The target was a MIP18 family-like domain-containing protein from Bacillaceae.

Target sequence: MDKQDIYKMLEEVKEPMLGVDIVNLGLVYEVSVKNDHDVEIVMTTRNENCMLADYIALSAREHLTDQMKGLEHIDIKMVSAPKWTKDRMTRYAKFLLDL

Starting minibinder sequence: SAEAEREFEAFMAELKALDAEVRRRASGRVMRKVIAFAAAYESFQKRLTPRELRHFQKRVLESQ

Structure prediction before any mutation:
């Protein structure tokens, strides 16, 4: 597998309050494929809500586990820096939110 | 609508309360509440008109 495969699956994981996927919102900062079984993902949230951070991390882990056979270790690091801003959203996300 | 506004405010209050609970102690019971909140909020969004949905999405983006 490569990181494009991971990004494609993460595009199916939605931020619960906006209903837009975490990739187009710019919440996924980095994806590293260590080998065919191990992935590291660095992501953030829109704000300081620990509840949303935990939920998004759980959702991403479960979705990857359900959709991608052979993943054994998924390391999701939730970071607070660099800070998320609306400018990190793609044009598609801005379109969906009428921005 | 006034009903949607009241529901939105209730969800925002619950979000704040759950976030405080998670900050104190993450647990399986608390995480089940978080999952239930997300499901309920999704259902709320599906009951909104497109105009209301965009309105509340913008409110969420502006909240801290």
């Amino acid at each position: 597998m490569d990181k494009q495969d991971i990004y494609k699956m993460l595009e199916e994981v939605k931020e619960p309050m906006l209903g837009v996927d975490i990739v187009n919102l710019g919440l996924v900062y980095e994806v590293s494929v260590k080998n065919d079984h191990d992935v590291e993902i660095v992501m953030t949230t829109r704000n300081e809500n620990c509840m949303l951070a935990d939920y998004i991390a759980l959702s991403a882990r479960e979705h990857l586990t359900d959709q991608m056979k052979g993943l054994e270790h998924i390391d999701i690091k939730m970071v607070s820096a660099p800070k998320w801003t609306k400018d990190r959203m793609t044009r598609y996300a801005k379109f969906l939110l009428d921005l | 609508s006034a009903e949607a506004e009241r529901e939105f405010e209730a969800f925002m209050a619950e979000l704040k309360a759950l976030d405080a609970e998670v900050r104190r102690r993450a647990s399986g019971r608390v995480m089940r509440k978080v999952i239930a909140f997300a499901a309920a909020y999704e259902s709320f969004q599906k009951r909104l008109t497109p105009r209301e949905l965009r309105h509340f999405q913008k409110r969420v983006l502006e909240s801290q």

All structures and effects on binding were computed, and none was measured.

## Mutant 1: R54T

Arg54, in binder helix 3, formed a salt bridge with target Asp98. Predicted affinity was essentially unchanged by R54T, and the starting design remained the parent. Threonine still lay against Asp98 without the charge pairing, suggesting that this salt bridge contributed little.

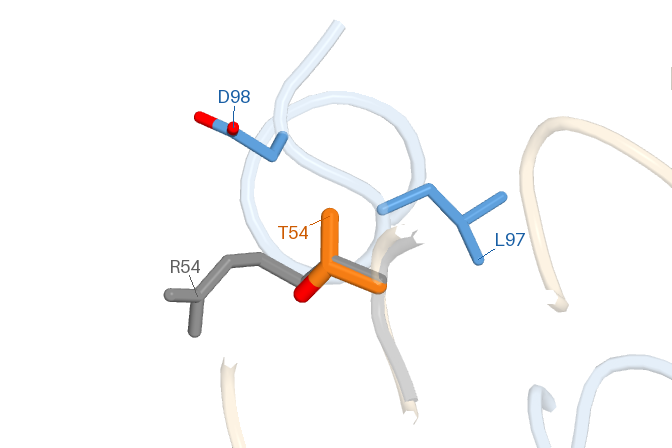
R54T beside target Leu97 and Asp98, with the old side chain gray, the new one orange and target residues blue. Throughout, dashed lines are the polar contacts of just the one model drawn; the text follows the consensus of the predictions, so the two can differ.

## Mutant 2: L15K+R23F

In binder helix 1, Leu15 touched target Met51, while Arg23 met target Cys50 and hydrogen-bonded to the Glu48 backbone. L15K+R23F was a poorer predicted binder. Neither new residue held a stable contact, and binder Asp19 and Val22 lost their interactions with Cys50. A charge beside the nonpolar methionine or the missing arginine hydrogen bond could have been responsible.

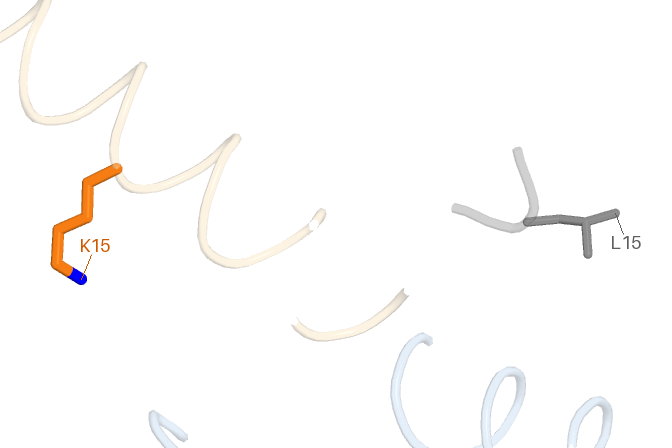
L15K, with the parent overlaid on the new pose and no target residue near enough to show.

## Mutant 3: L15P+Q57I

L15P+Q57I replaced Leu15, beside target Met51, and helix 3 residue Gln57, which contacted target Leu18 and Leu97 and hydrogen-bonded to that Leu18 backbone. The calculation strongly disfavored the pair. No reliable binding pose emerged, so contacts could not explain the result.

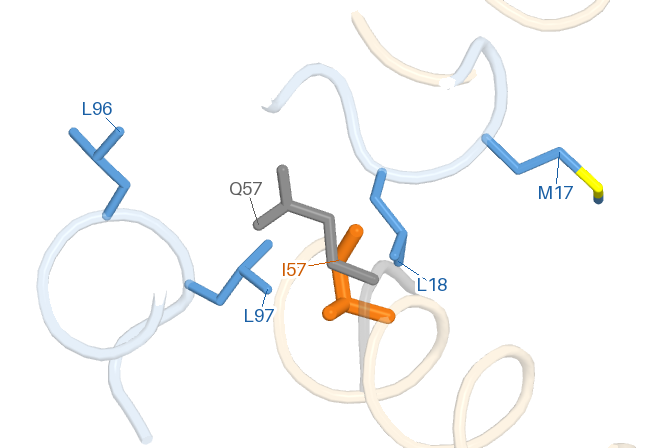
Q57I with target Met17, Leu18, Leu96 and Leu97.

## Mutant 4: L15P

Here Leu15, the binder's neighbor of target Met51, was changed alone. L15P was predicted to weaken binding greatly, even with binder Gln57 intact. Proline only grazed target Asn49 and Met51. It has less reach than leucine and lacks the backbone NH used in helical hydrogen bonding, so both packing and helix 1 probably suffered.

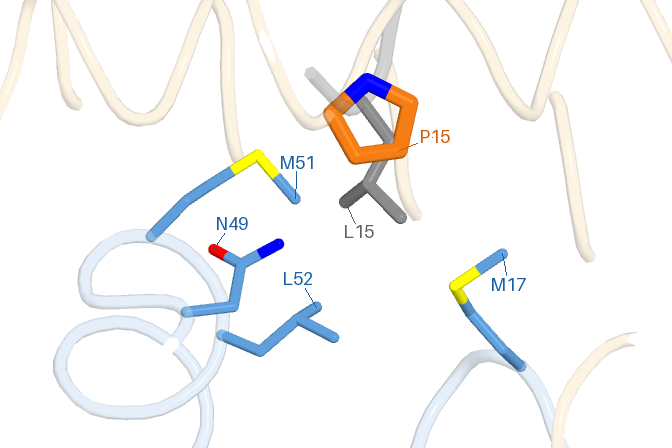
L15P with target Met17, Asn49, Met51 and Leu52.

## Mutant 5: S63T

S63T added a methyl group to Ser63, which brushed target Asn47 from the end of binder helix 3. The calculation showed no clear preference, and the parent was kept. Threonine made the same marginal contact, as expected of a position at the edge of the interface.

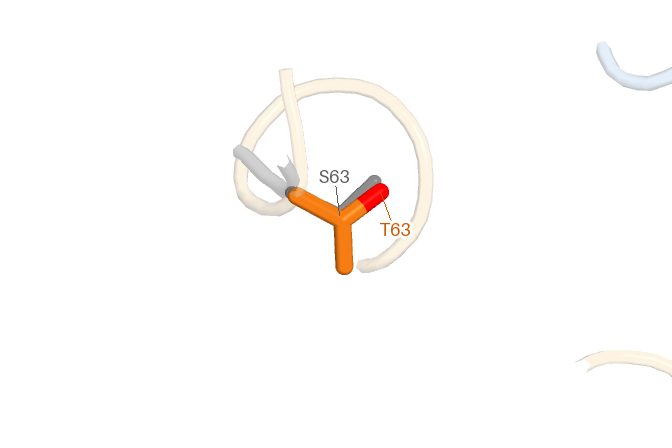
S63T, with no target residue near enough to show.

## Mutant 6: R23E

R23E reversed the charge of binder Arg23, which touched target Cys50 and hydrogen-bonded to the Glu48 backbone. Predicted affinity decreased sharply. Glutamate found no lasting partner, and binder Leu18 and Asp19 lost interactions with target Met51, although new contacts appeared elsewhere. Like phenylalanine, glutamate cannot donate a side-chain hydrogen bond to a backbone carbonyl, which may have loosened helix 1.

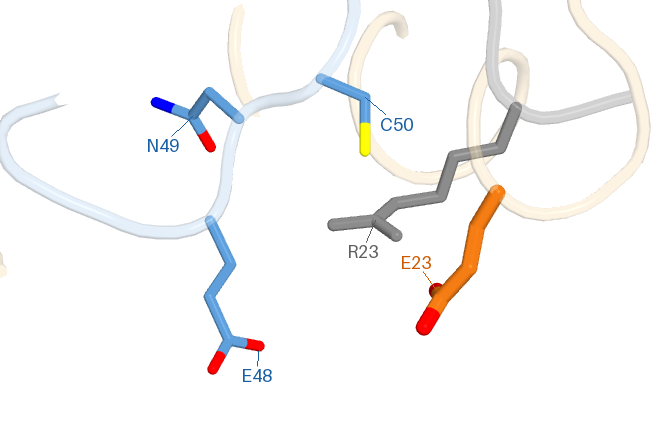
R23E with target Glu48, Asn49 and Cys50.

## Mutant 7: L61N

Leu61, in binder helix 3, rested against target Leu18 and Leu99. L61N gave a much poorer predicted binder. Asparagine only skimmed this patch, binder Arg54 let go of target Asp98, and binder Lys58 lost its hydrogen bond to the Asp98 backbone. A polar amide was probably a poor anchor among leucines.

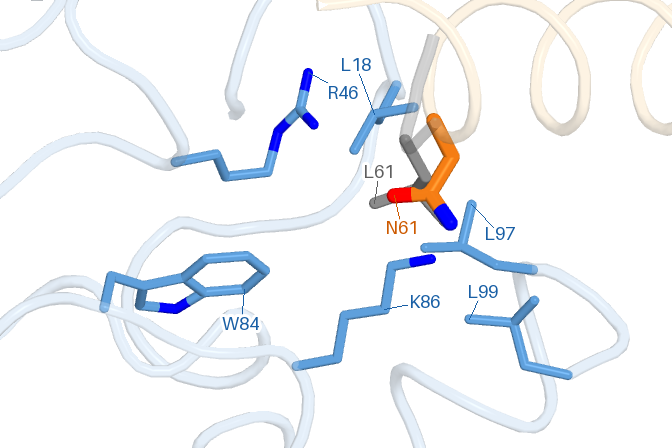
L61N with target Leu18, Arg46, Trp84, Lys86, Leu97 and Leu99.

## Mutant 8: L18M+F37Q

Binder Leu18 in helix 1 and Phe37 in helix 2 both touched target Met51, and Phe37 also reached target Met17. L18M+F37Q was heavily disfavored by the calculation. The complex could not be modelled with confidence. Losing an aromatic ring between methionines was a plausible cause, but neither substitution was tested alone.

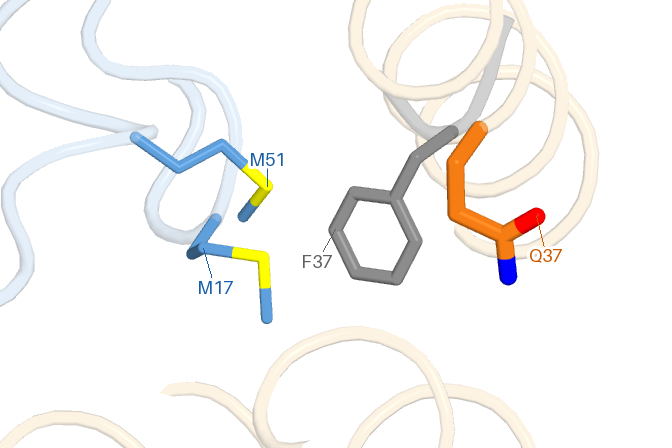
F37Q with target Met17 and Met51.

## Mutant 9: L15I+V34S

L15I+V34S changed binder Leu15, next to target Met51, and helix 2 residue Val34, which met target Met51 and Tyr55. Predicted affinity decreased greatly. With no trustworthy pose, the cause stayed uncertain: isoleucine branches close to the backbone and may have fitted badly, while serine removed nonpolar surface.

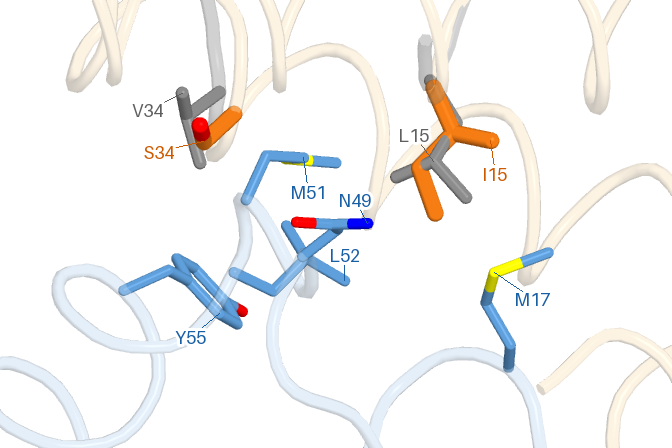
L15I+V34S with target Met17, Asn49, Met51, Leu52 and Tyr55.

## Mutant 10: L15F

L15F put an aromatic ring where binder Leu15 touched target Met51. Predicted affinity increased, and this mutant became the parent. Phe15 reached target Met17, Asn49 and Leu52 as well as Met51. Binder Asp19 also gained a hydrogen bond to Asn49 and packing against Met51. The broad ring probably filled space that leucine had left open, and methionines generally pack well against aromatics.

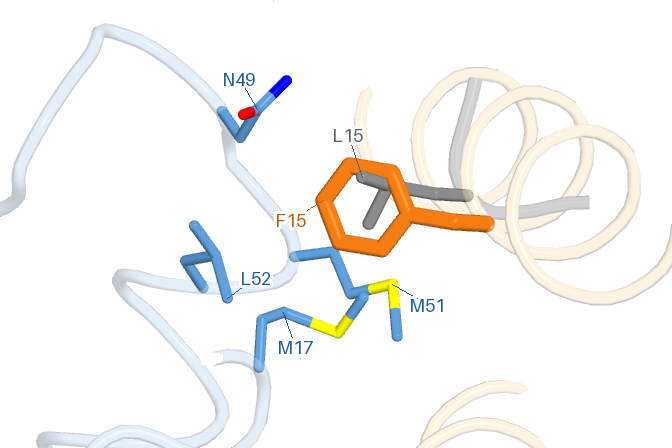
L15F with target Met17, Asn49, Met51 and Leu52.

## Mutant 11: D19N

In the L15F parent, helix 1 residue Asp19 hydrogen-bonded to target Asn49 and the backbone of Cys50 and Met51. D19N was predicted to weaken binding. Asparagine kept the same contacts, though binder Phe15 lost target Met17, so the contacts explained little. A neutral amide may accept hydrogen bonds from backbone NH groups less strongly than a carboxylate.

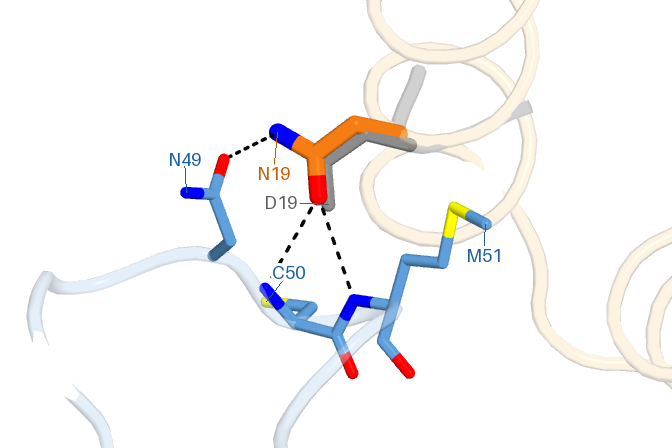
D19N with target Asn49, Cys50 and Met51.

## Mutant 12: A26R+Q64L

Binder Ala26, in the loop after helix 1, scarcely reached target Asp54, and the terminal Gln64 only brushed target Asn47. The calculation favored A26R+Q64L, and both substitutions joined L15F in the new parent. Arg26 formed a salt bridge with Asp54. Leu64 lay against target Met17, and its backbone hydrogen-bonded to target Arg46 and Asn47. Binder Asp19 lost its hydrogen bond to target Asn49. The gain could have come from either substitution or both.

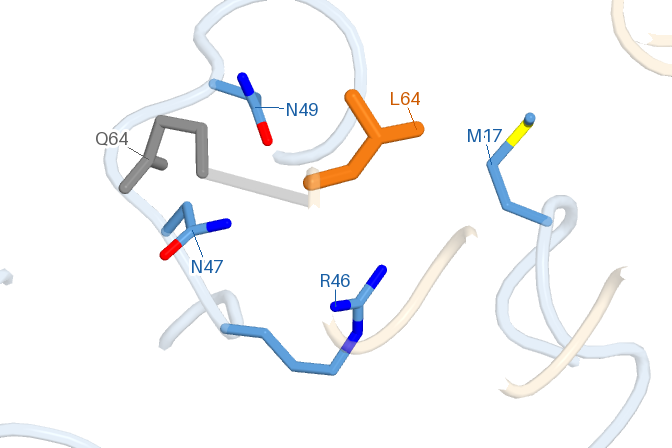
Q64L with target Met17, Arg46, Asn47 and Asn49, the parent overlaid on the new pose.

## Mutant 13: D19S+R26E

D19S+R26E altered binder Asp19, which held the backbone of target Cys50 and Met51, and binder Arg26, the partner of target Asp54. The result was a far poorer predicted binder. Ser19 hardly reached Met51, and Glu26 had no persistent contact. Serine was probably too short to keep the hydrogen bonds, and glutamate may have been repelled by Asp54.

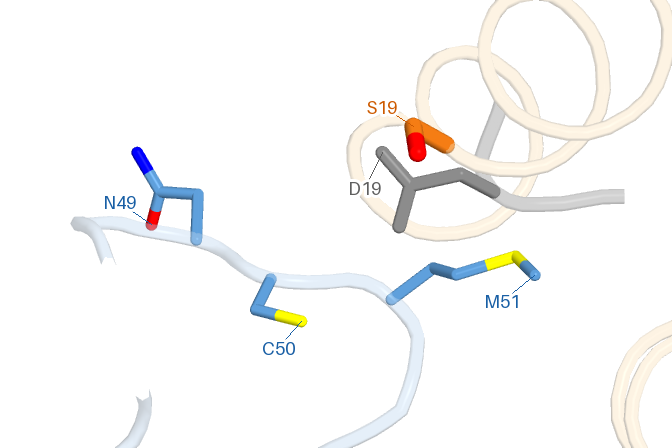
D19S with target Asn49, Cys50 and Met51.

## Mutant 14: F15L+R26K

Binder Phe15 spanned target Met17, Asn49, Met51 and Leu52, while binder Arg26 paired with target Asp54. With F15L+R26K, predicted affinity decreased. Lysine preserved the salt bridge, but leucine missed Asn49, and the contacts of binder Leu64 shifted. Reduced bulk at position 15 was the likelier cause, given mutant 10, although lysine may have contributed.

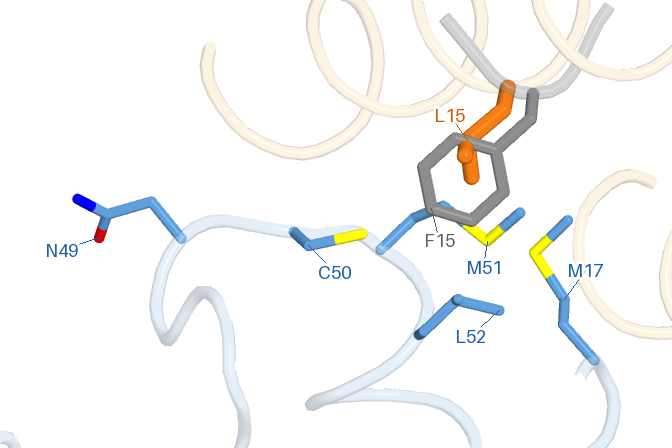
F15L with target Met17, Asn49, Cys50, Met51 and Leu52.

## Mutant 15: Q57L+L61A

Binder Gln57 hydrogen-bonded to the target Leu18 backbone and touched Leu97, while binder Leu61 met target Leu18 and Leu99. Q57L+L61A was predicted to weaken binding substantially. Leu57 packed against target Leu18 and Leu97 without the hydrogen bond, and Ala61 retained only Leu99. Binder Lys58 again lost its hydrogen bond to the target Asp98 backbone. Either substitution could have unsettled helix 3.

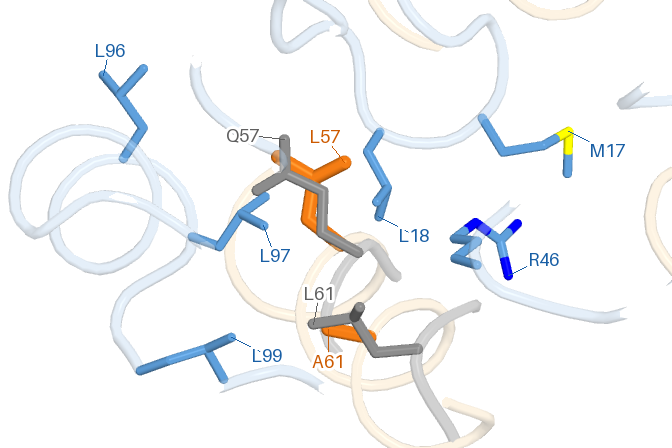
Q57L+L61A with target Met17, Leu18, Arg46, Leu96, Leu97 and Leu99.

## Mutant 16: F15L+D19E

F15L+D19E shrank binder Phe15, on the target patch around Met51, and lengthened binder Asp19, at the backbone of target Cys50 and Met51. The calculation disfavored it by a wide margin. Leu15 kept only target Met17 and Met51, while Glu19 touched Met51 without the backbone hydrogen bonds. Charge alone seemed insufficient at position 19, though losing the ring probably cost something too.

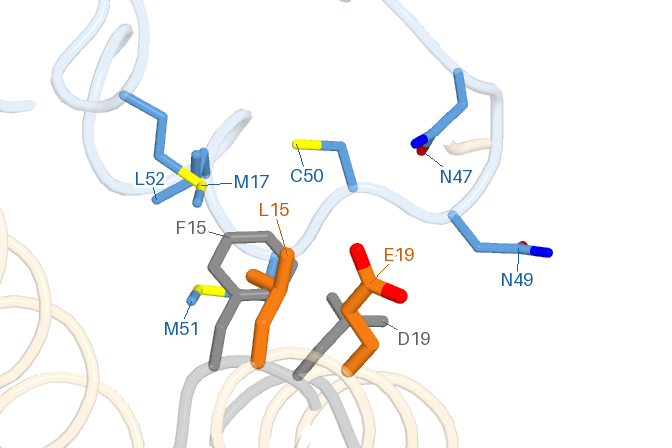
F15L+D19E with target Met17, Asn47, Asn49, Cys50, Met51 and Leu52.

## What the target wanted

The best predicted binder was mutant 12, carrying L15F+A26R+Q64L, and its interface was modelled with confidence.

Final sequence: SAEAEREFEAFMAEFKALDAEVRRRRSGRVMRKVIAFAAAYESFQKRLTPRELRHFQKRVLESL

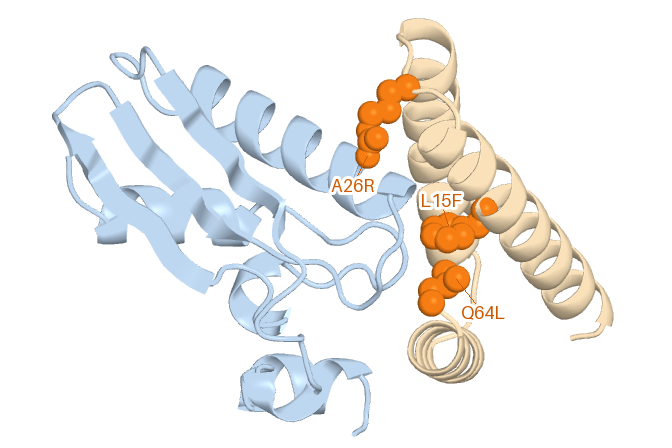
The final complex, with the target pale blue, the binder pale orange and the L15F+A26R+Q64L side chains as orange spheres.

The predictions favored nonpolar cover for target Met17 and Met51, with phenylalanine the best residue tried at binder position 15, supported by binder Leu18, Val34 and Phe37. Binder Leu61 suited the patch formed by target Leu18 and Leu99.

They also favored polar side chains matched to the target backbone: a short carboxylate at binder position 19, arginine at 23 and, less certainly, glutamine at 57. Binder Arg26, facing target Asp54, and Leu64, facing target Met17, were favored as a pair. Binder positions 54 and 63 tolerated threonine.

The clearest things to avoid were proline at binder position 15, a neutral amide at 19 or 61, and negative charge at 23. Polar replacements at 15, 34 and 37, and glutamate at 26, appeared only in disfavored double mutants, so their individual costs remained unknown.